User: The target is PqqD, a pyrroloquinoline quinone biosynthesis protein from unclassified Theionarchaea: MKAKLRKGVRIRPEAFGGVVQIKDGGAFQVDPIGFDIISQIKEGIEIDHIIKNMKEKYEDSPKVEEDIHKFTQKLVEEGVIEIEKE
The starting nanobody, numbered sequentially along its chain, is: QVQLVESGGGLVQAGGSLRLSCAVSGRTFDVNIIGWFRQAPGKEREFVAGIRWSDGSTYVADSAKGRFTISRDNAKNSVYLQMDSLKPEDTALYYCAALTSPFILDFDKRDGYDYWGQGTQVTVSS

The two are predicted to dock like this:
């Protein structure tokens, strides 16, 4: 499964993590882990590979996979990313 | 699934104190942020204070700074709102809410909270 940033979405690194700006909309803040995930999506890395990368970097647990899926679902709902068709 | 139950509301004189409690149950390891909101009659629900579950960091709305303190007791899965120097304008229905989206840092955005309690009434008389 592959996702991409929606048109007009911008991301900016910050000391606390990062800021995500939505076209014609608001902004919200993410922690460093969230910013890492969004940055990988921007680079075109598939979600299954993002999960693998984050498990190696932080913790190899089912919680990491659950969190990434929940976060990406939230990003879709907020208009930050879209899921590409197969 | 997360359940939230508020308690500790009541009638108090201006200048008085009250402590609200929020009992958190269900999938508590899914909780990112617990927030307190309030809604006065004819007004929109507004953020009061929030606490991040993982590290205990807090954020307090300007209207409550210096008067309200949010804290937690991890052993009891409970969050507390200590309200001091209460004013009549603090009269409202107070809600506890859970933000369960991981990695989000927006304490004060109501639409980010996905589980809500039923509310506890606080009435401050002059």
């Amino acid at each position: 499964m592959k996702a991409k940033l929606r048109k007009g979405v911008r991301i900016r690194p910050e000391a606390f993590g990062g800021v995500v700006q939505i076209k014609d909309g608001g902004a919200f803040q993410v922690d460093p882990i969230g910013f890492d995930i969004i940055s990988q999506i921007k680079e075109g890395i598939e979600i299954d590979h993002i999960i693998k990368n984050m498990k190696e970097k932080y913790e190899d647990s089912p919680k990491v996979e659950e969190d990434i899926h929940k976060f990406t679902q939230k990003l879709v709902e907020e208009g930050v990313i879209e899921i590409e068709k197969e | 699934q997360v359940q939230l139950v508020e308690s500790g509301g009541g009638l108090v004189q201006a200048g008085g104190s009250l402590r609200l409690s929020c009992a958190v149950s269900g999938r508590t390891f899914d909780v990112n942020i617990i927030g307190w909101f309030r809604q006065a009659p004819g007004k929109e629900r507004e953020f009061v204070a929030g606490i991040r579950w993982s590290d205990g960091s807090t954020y307090v709305a300007d209207s409550a700074k210096g008067r309200f303190t949010i804290s937690r007791d991890n052993a009891k899965n409970s969050v507390y709102l200590q309200m001091d120097s209460l004013k009549p304008e603090d009269t409202a229905l107070y809600y506890c809410a859970a933000l369960t989206s991981p990695f989000i840092l927006d304490f004060d955005k109501r639409d980010g909270y996905d589980y809500w309690g039923q509310g506890t009434q606080v009435t401050v008389s002059s």
Where do they meet?

Expert: All structures and binding changes here are computed, not measured. The nanobody's CDR3 runs along the target's strand at Phe28 to Val30 and reaches a helical surface around Ile33, Ile37, Phe71 and Lys74. Its CDR1 meets the target's Lys63 and Glu66. Each step compares a replacement in the binder with the incumbent, the best design so far.

User: Is S101T an upgrade over the starting design?

Expert: Yes, a predicted upgrade, and it becomes the incumbent. Ser101 rests against the target's Lys74. Threonine keeps that contact and also reaches Phe71, which the binder's Pro102 stops touching. The added methyl group probably suits this aromatic surface.

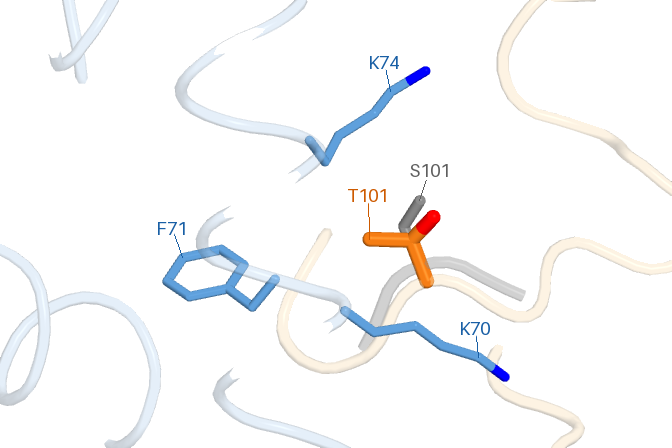
S101T beside the target's Lys70, Phe71 and Lys74, with the old side chain gray, the new one orange and target residues blue. Here and below, any dashes link polar atoms that lie close in one sampled model; the text goes by what most predictions agree on, which may be fewer bonds.

User: True or false: D106Q would cost the binder some binding.

Expert: False; predicted binding is retained, and the incumbent stays. Like aspartate, glutamine touches the target's Phe28 and hydrogen-bonds to the Gln29 backbone. It adds a backbone-to-backbone bond with Gln29, but the binder's Arg52 loses its salt bridge to the target's Asp31.

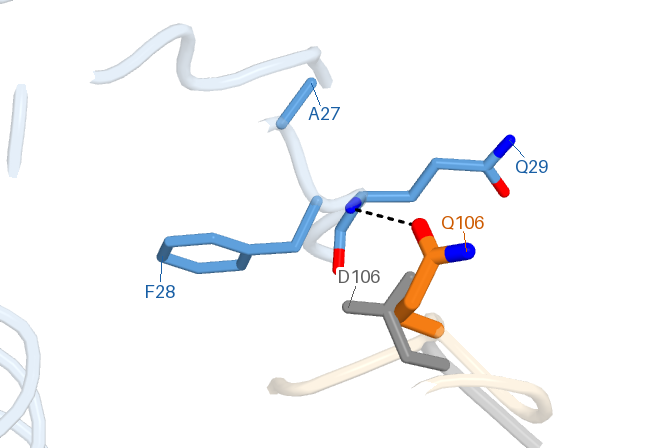
D106Q with the target's Ala27, Phe28 and Gln29.

User: I need a binder at least as good as the incumbent. Does I104F clear that bar?

Expert: Yes, it matches it in the predictions, without displacing it. Ile104 lies against the target's Phe28 and Phe71. The larger ring also reaches Lys74 and Leu75, to no evident benefit.

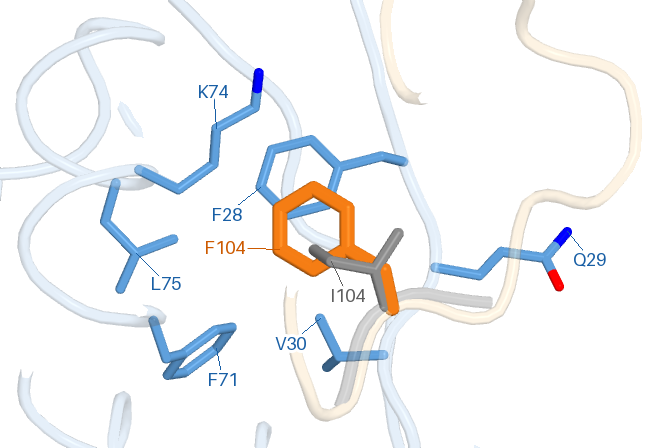
I104F among the target's Phe28, Gln29, Val30, Phe71, Lys74 and Leu75.

User: Characterise the binding outcome of R27Q.

Expert: Unchanged predicted binding, so Arg27 stays. This CDR1 arginine forms a salt bridge with the target's Glu66, whereas glutamine finds no lasting partner. The bridge seems to contribute little.

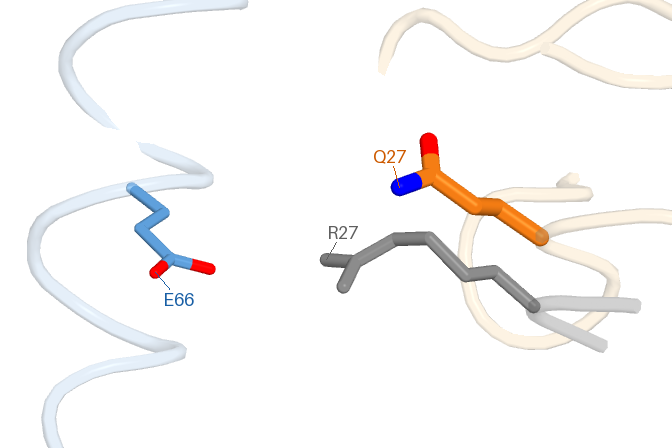
R27Q near the target's Glu66.

User: Is D106T an upgrade over the incumbent?

Expert: Yes, it is predicted to bind better and takes over. Threonine keeps the hydrogen bond to the target's Gln29 backbone, adds a backbone pairing, and packs against Gln29 instead of Phe28. The binder's Phe107 now meets Phe28, while its Arg27 and Arg52 lose salt bridges. Glutamine made the same pairing without a gain, so threonine's branched, strand-favoring shape may be what helps.

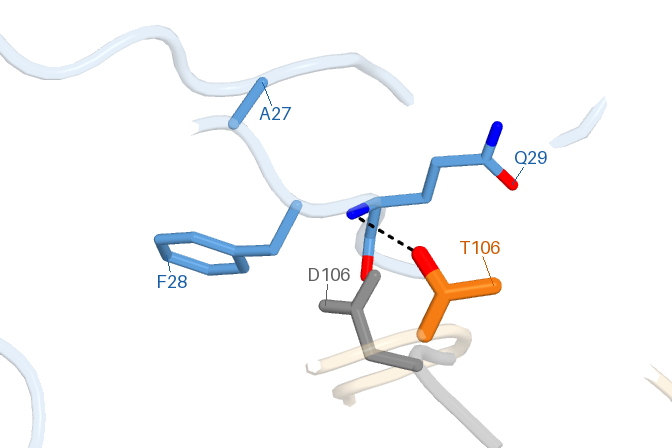
D106T with the target's Ala27, Phe28 and Gln29.

User: True or false: D111P would cost some binding.

Expert: False; it gains predicted binding and becomes the incumbent. Asp111, in CDR3, sits near the target's Glu78, a like charge. Proline removes that repulsion and nestles against Phe28, Lys74 and Glu78, perhaps stiffening the loop too. Nearby, the binder's Arg110 gains a salt bridge to the target's Asp24, and its Thr106 now touches Phe28.

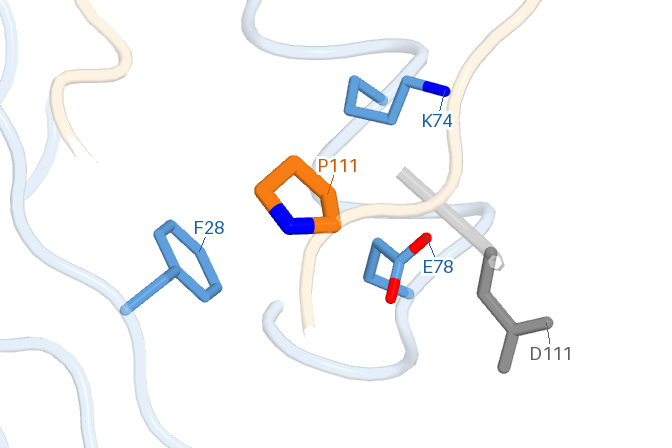
D111P with the target's Phe28, Lys74 and Glu78, the old binder overlaid on the new pose.

User: Does T101E at least equal the incumbent?

Expert: No, it is predicted to fall short. Glutamate forms a salt bridge with the target's Lys74, but gives up threonine's contact with Phe71 and approaches the negative Glu77. The new bridge apparently cannot repay those costs.

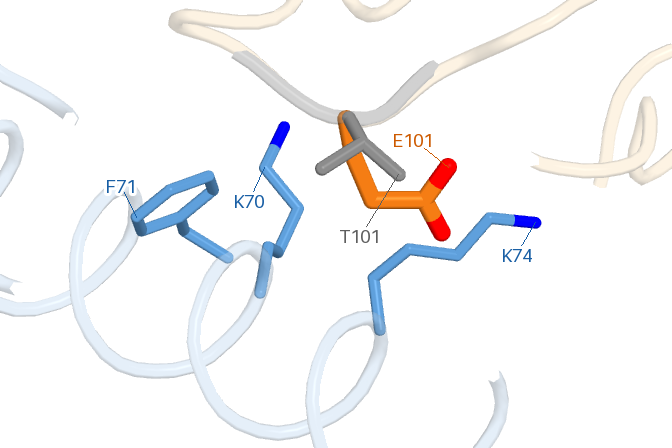
T101E beside the target's Lys70, Phe71 and Lys74.

User: Characterise the outcome of F103W.

Expert: Unchanged binding is expected, so Phe103 stays. Its ring sits among the target's Asp31, Ile33, Gly34, Ile37, Asp67 and Phe71, while its backbone bonds to that of Asp31. Tryptophan preserves all this and reaches Ile68, so the pocket appears to accept extra bulk without rewarding it.

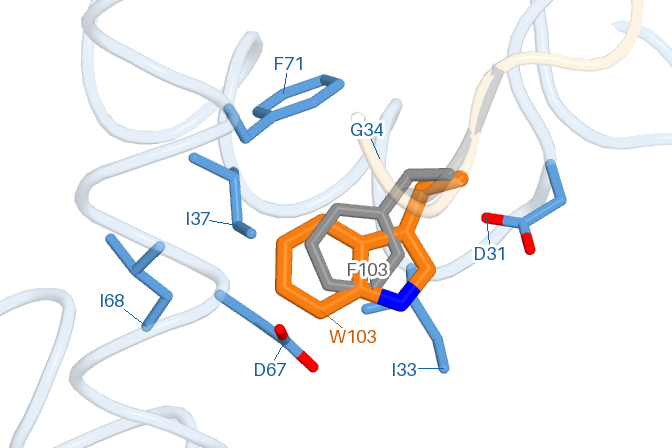
F103W among the target's Asp31, Ile33, Gly34, Ile37, Asp67, Ile68 and Phe71.

User: Is F103H an upgrade?

Expert: No, the predictions make it a sideways move. The smaller, polar ring keeps the backbone bond but no longer reaches the target's Ile37 or Asp67. An added hydrogen bond to Asp31 may compensate.

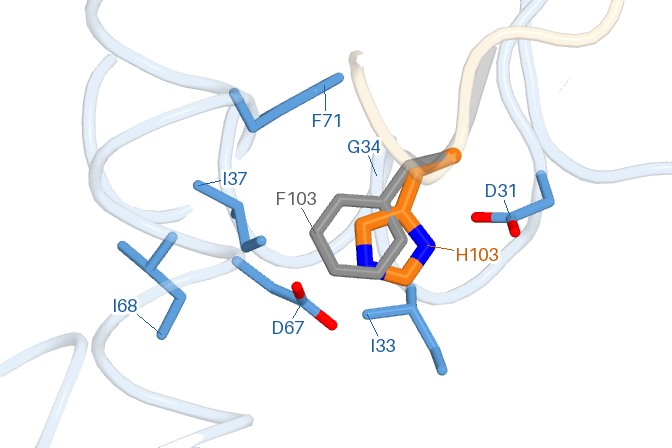
F103H among the target's Asp31, Ile33, Gly34, Ile37, Asp67, Ile68 and Phe71.

User: True or false: P111G would cost some binding.

Expert: True, predicted binding drops sharply. Proline's packing against the target's Phe28, Lys74 and Glu78 gives way to a glancing touch on Glu78. The binder's Arg110 also loses its links to Asp24 and the Glu78 backbone. Glycine is uncharged too, so proline probably offers more than relief from repulsion: a surface to pack and a rigid backbone.

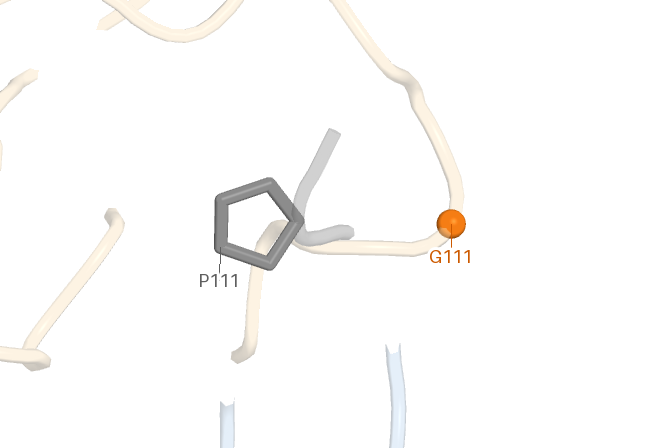
P111G, with the old binder overlaid on the new pose and no target residue near enough to draw.

User: Does F103Y hold the incumbent's level?

Expert: Yes, it is predicted to match it, and phenylalanine remains. Tyrosine keeps the same neighbors and the backbone bond to the target's Asp31, with no new bond from its hydroxyl. The binder's Arg110 loses its bridge to the target's Asp24 without evident cost.

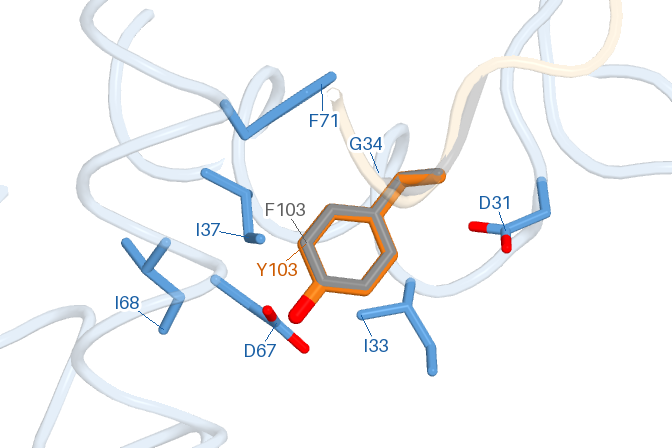
F103Y among the target's Asp31, Ile33, Gly34, Ile37, Asp67, Ile68 and Phe71.

User: Characterise the outcome of L105N.

Expert: Impaired binding, as modelled. Leu105 covers the target's Phe16, Gln29, Val30 and Asp31. Asparagine keeps the backbone pairing with Gln29 and adds a hydrogen bond to the Val30 backbone, but leaves Phe16. That hydrophobic contact seems worth more than the polar bond.

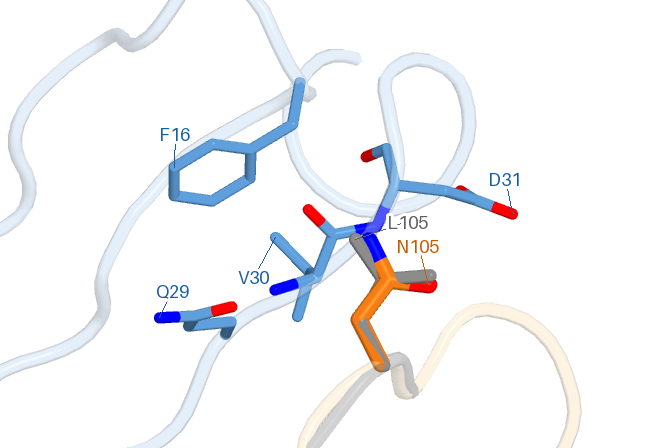
L105N with the target's Phe16, Gln29, Val30 and Asp31.

User: Is G112A an upgrade?

Expert: No, a predicted downgrade. The backbone of Gly112 hydrogen-bonds to the target's Lys74 and Glu78, which alanine only brushes. The binder's Ile104 also slips off Phe28 and Phe71. The loop probably needs glycine's small size or backbone freedom to sit so close.

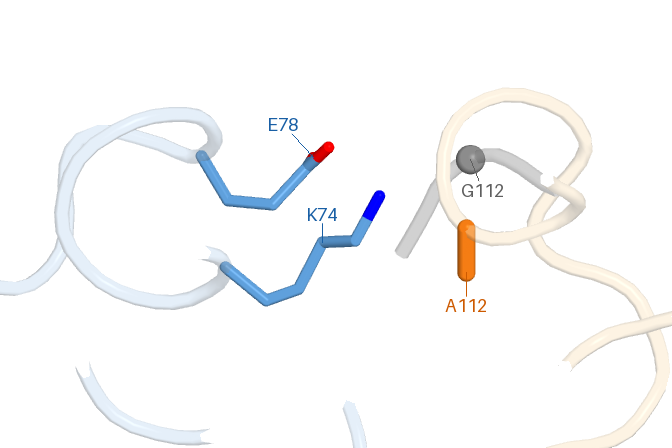
G112A with the target's Lys74 and Glu78.

User: True or false: P111E would cost some binding.

Expert: True, binding is predicted to weaken. Glutamate loses proline's contact with the target's Phe28 and merely grazes Lys74 and Glu78. The binder's Arg110 lets go of both Asp24 and Glu78. A flexible acid seems a poor substitute for the ring beside this acidic patch.

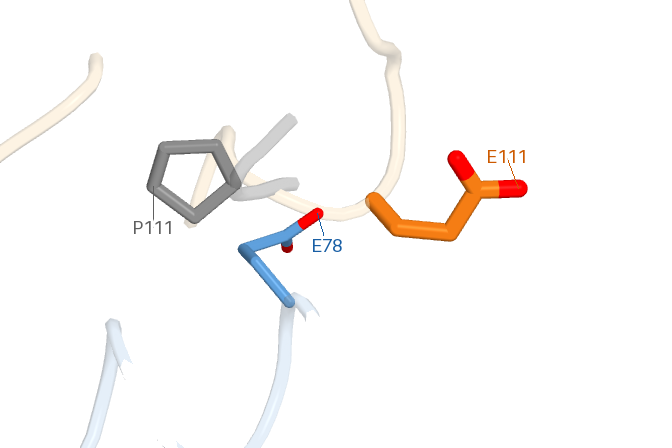
P111E near the target's Glu78, with the old binder overlaid on the new pose.

User: Is P102F at least as good as the incumbent?

Expert: Yes, the two are predicted to be level, so Pro102 stays. Proline touches the target's Asp67 and Lys70, and phenylalanine only Asp67. Meanwhile the binder's Phe103 gains Ile68 and its Ile104 loses Phe28, shifts that may cancel out.

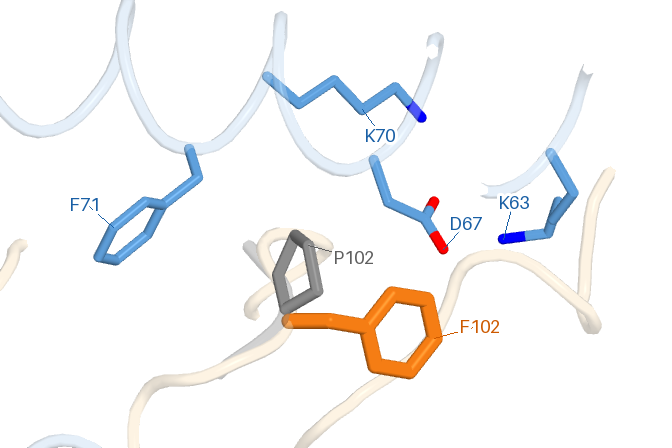
P102F with the target's Lys63, Asp67, Lys70 and Phe71.

User: Characterise the outcome of D114E.

Expert: Unchanged predicted binding, and Asp114 is kept. Both acids form a salt bridge with the target's Lys74. The longer glutamate also packs against that lysine and escapes the like charge of Glu77, and the contacts do not explain why this brings no gain.

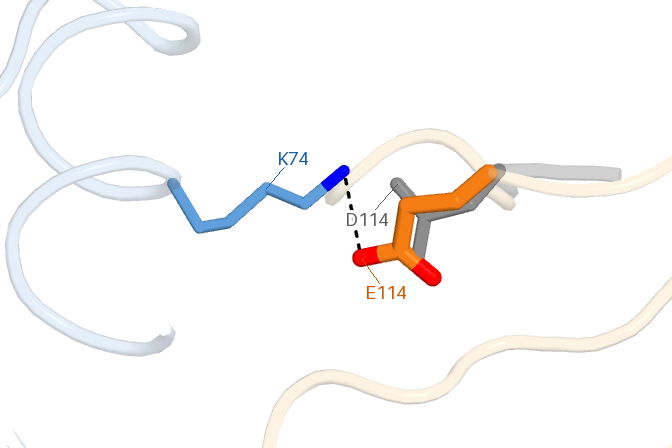
D114E with the target's Lys74.

User: Is R27F an upgrade?

Expert: No, a sideways move in the predictions. In this incumbent, Arg27 bridges to the target's Glu66 but also lies near the positive Lys70. Phenylalanine makes no stable contact and, like glutamine earlier, costs nothing apparent.

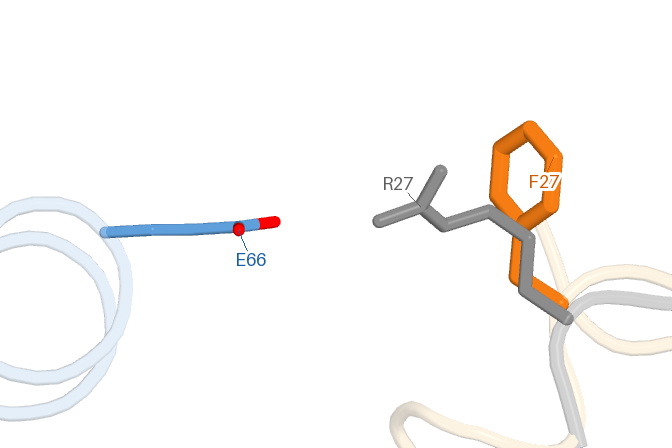
R27F near the target's Glu66.

User: Which design is best overall, and what does this target want?

Expert: The best carries S101T+D106T+D111P and is predicted to bind far better than the start: QVQLVESGGGLVQAGGSLRLSCAVSGRTFDVNIIGWFRQAPGKEREFVAGIRWSDGSTYVADSAKGRFTISRDNAKNSVYLQMDSLKPEDTALYYCAALTTPFILTFDKRPGYDYWGQGTQVTVSS

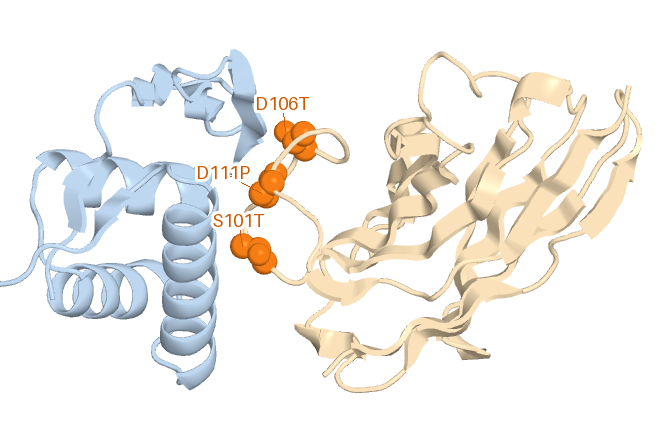
The final complex, with the target pale blue, the binder pale orange and the changed side chains as orange spheres.

The predictions favor a CDR3 that pairs with the target's backbone at Gln29 and Asp31 and covers its hydrophobic surface. On the binder, they favor threonine at 101 against Phe71, leucine at 105 over Phe16, and threonine at 106 along the strand. Position 103 accepts every aromatic ring tried, and 104 takes isoleucine or phenylalanine. Near the target's Lys74 and Glu78, they favor proline at 111 followed by glycine at 112, with either acid at 114. Positions 27 and 102 appear tolerant.

They argue against glutamate at 101, acids or glycine at 111, asparagine at 105, and even a methyl group at 112. Above all, they disfavor trading close hydrophobic packing for an extra salt bridge or hydrogen bond at 101 or 105.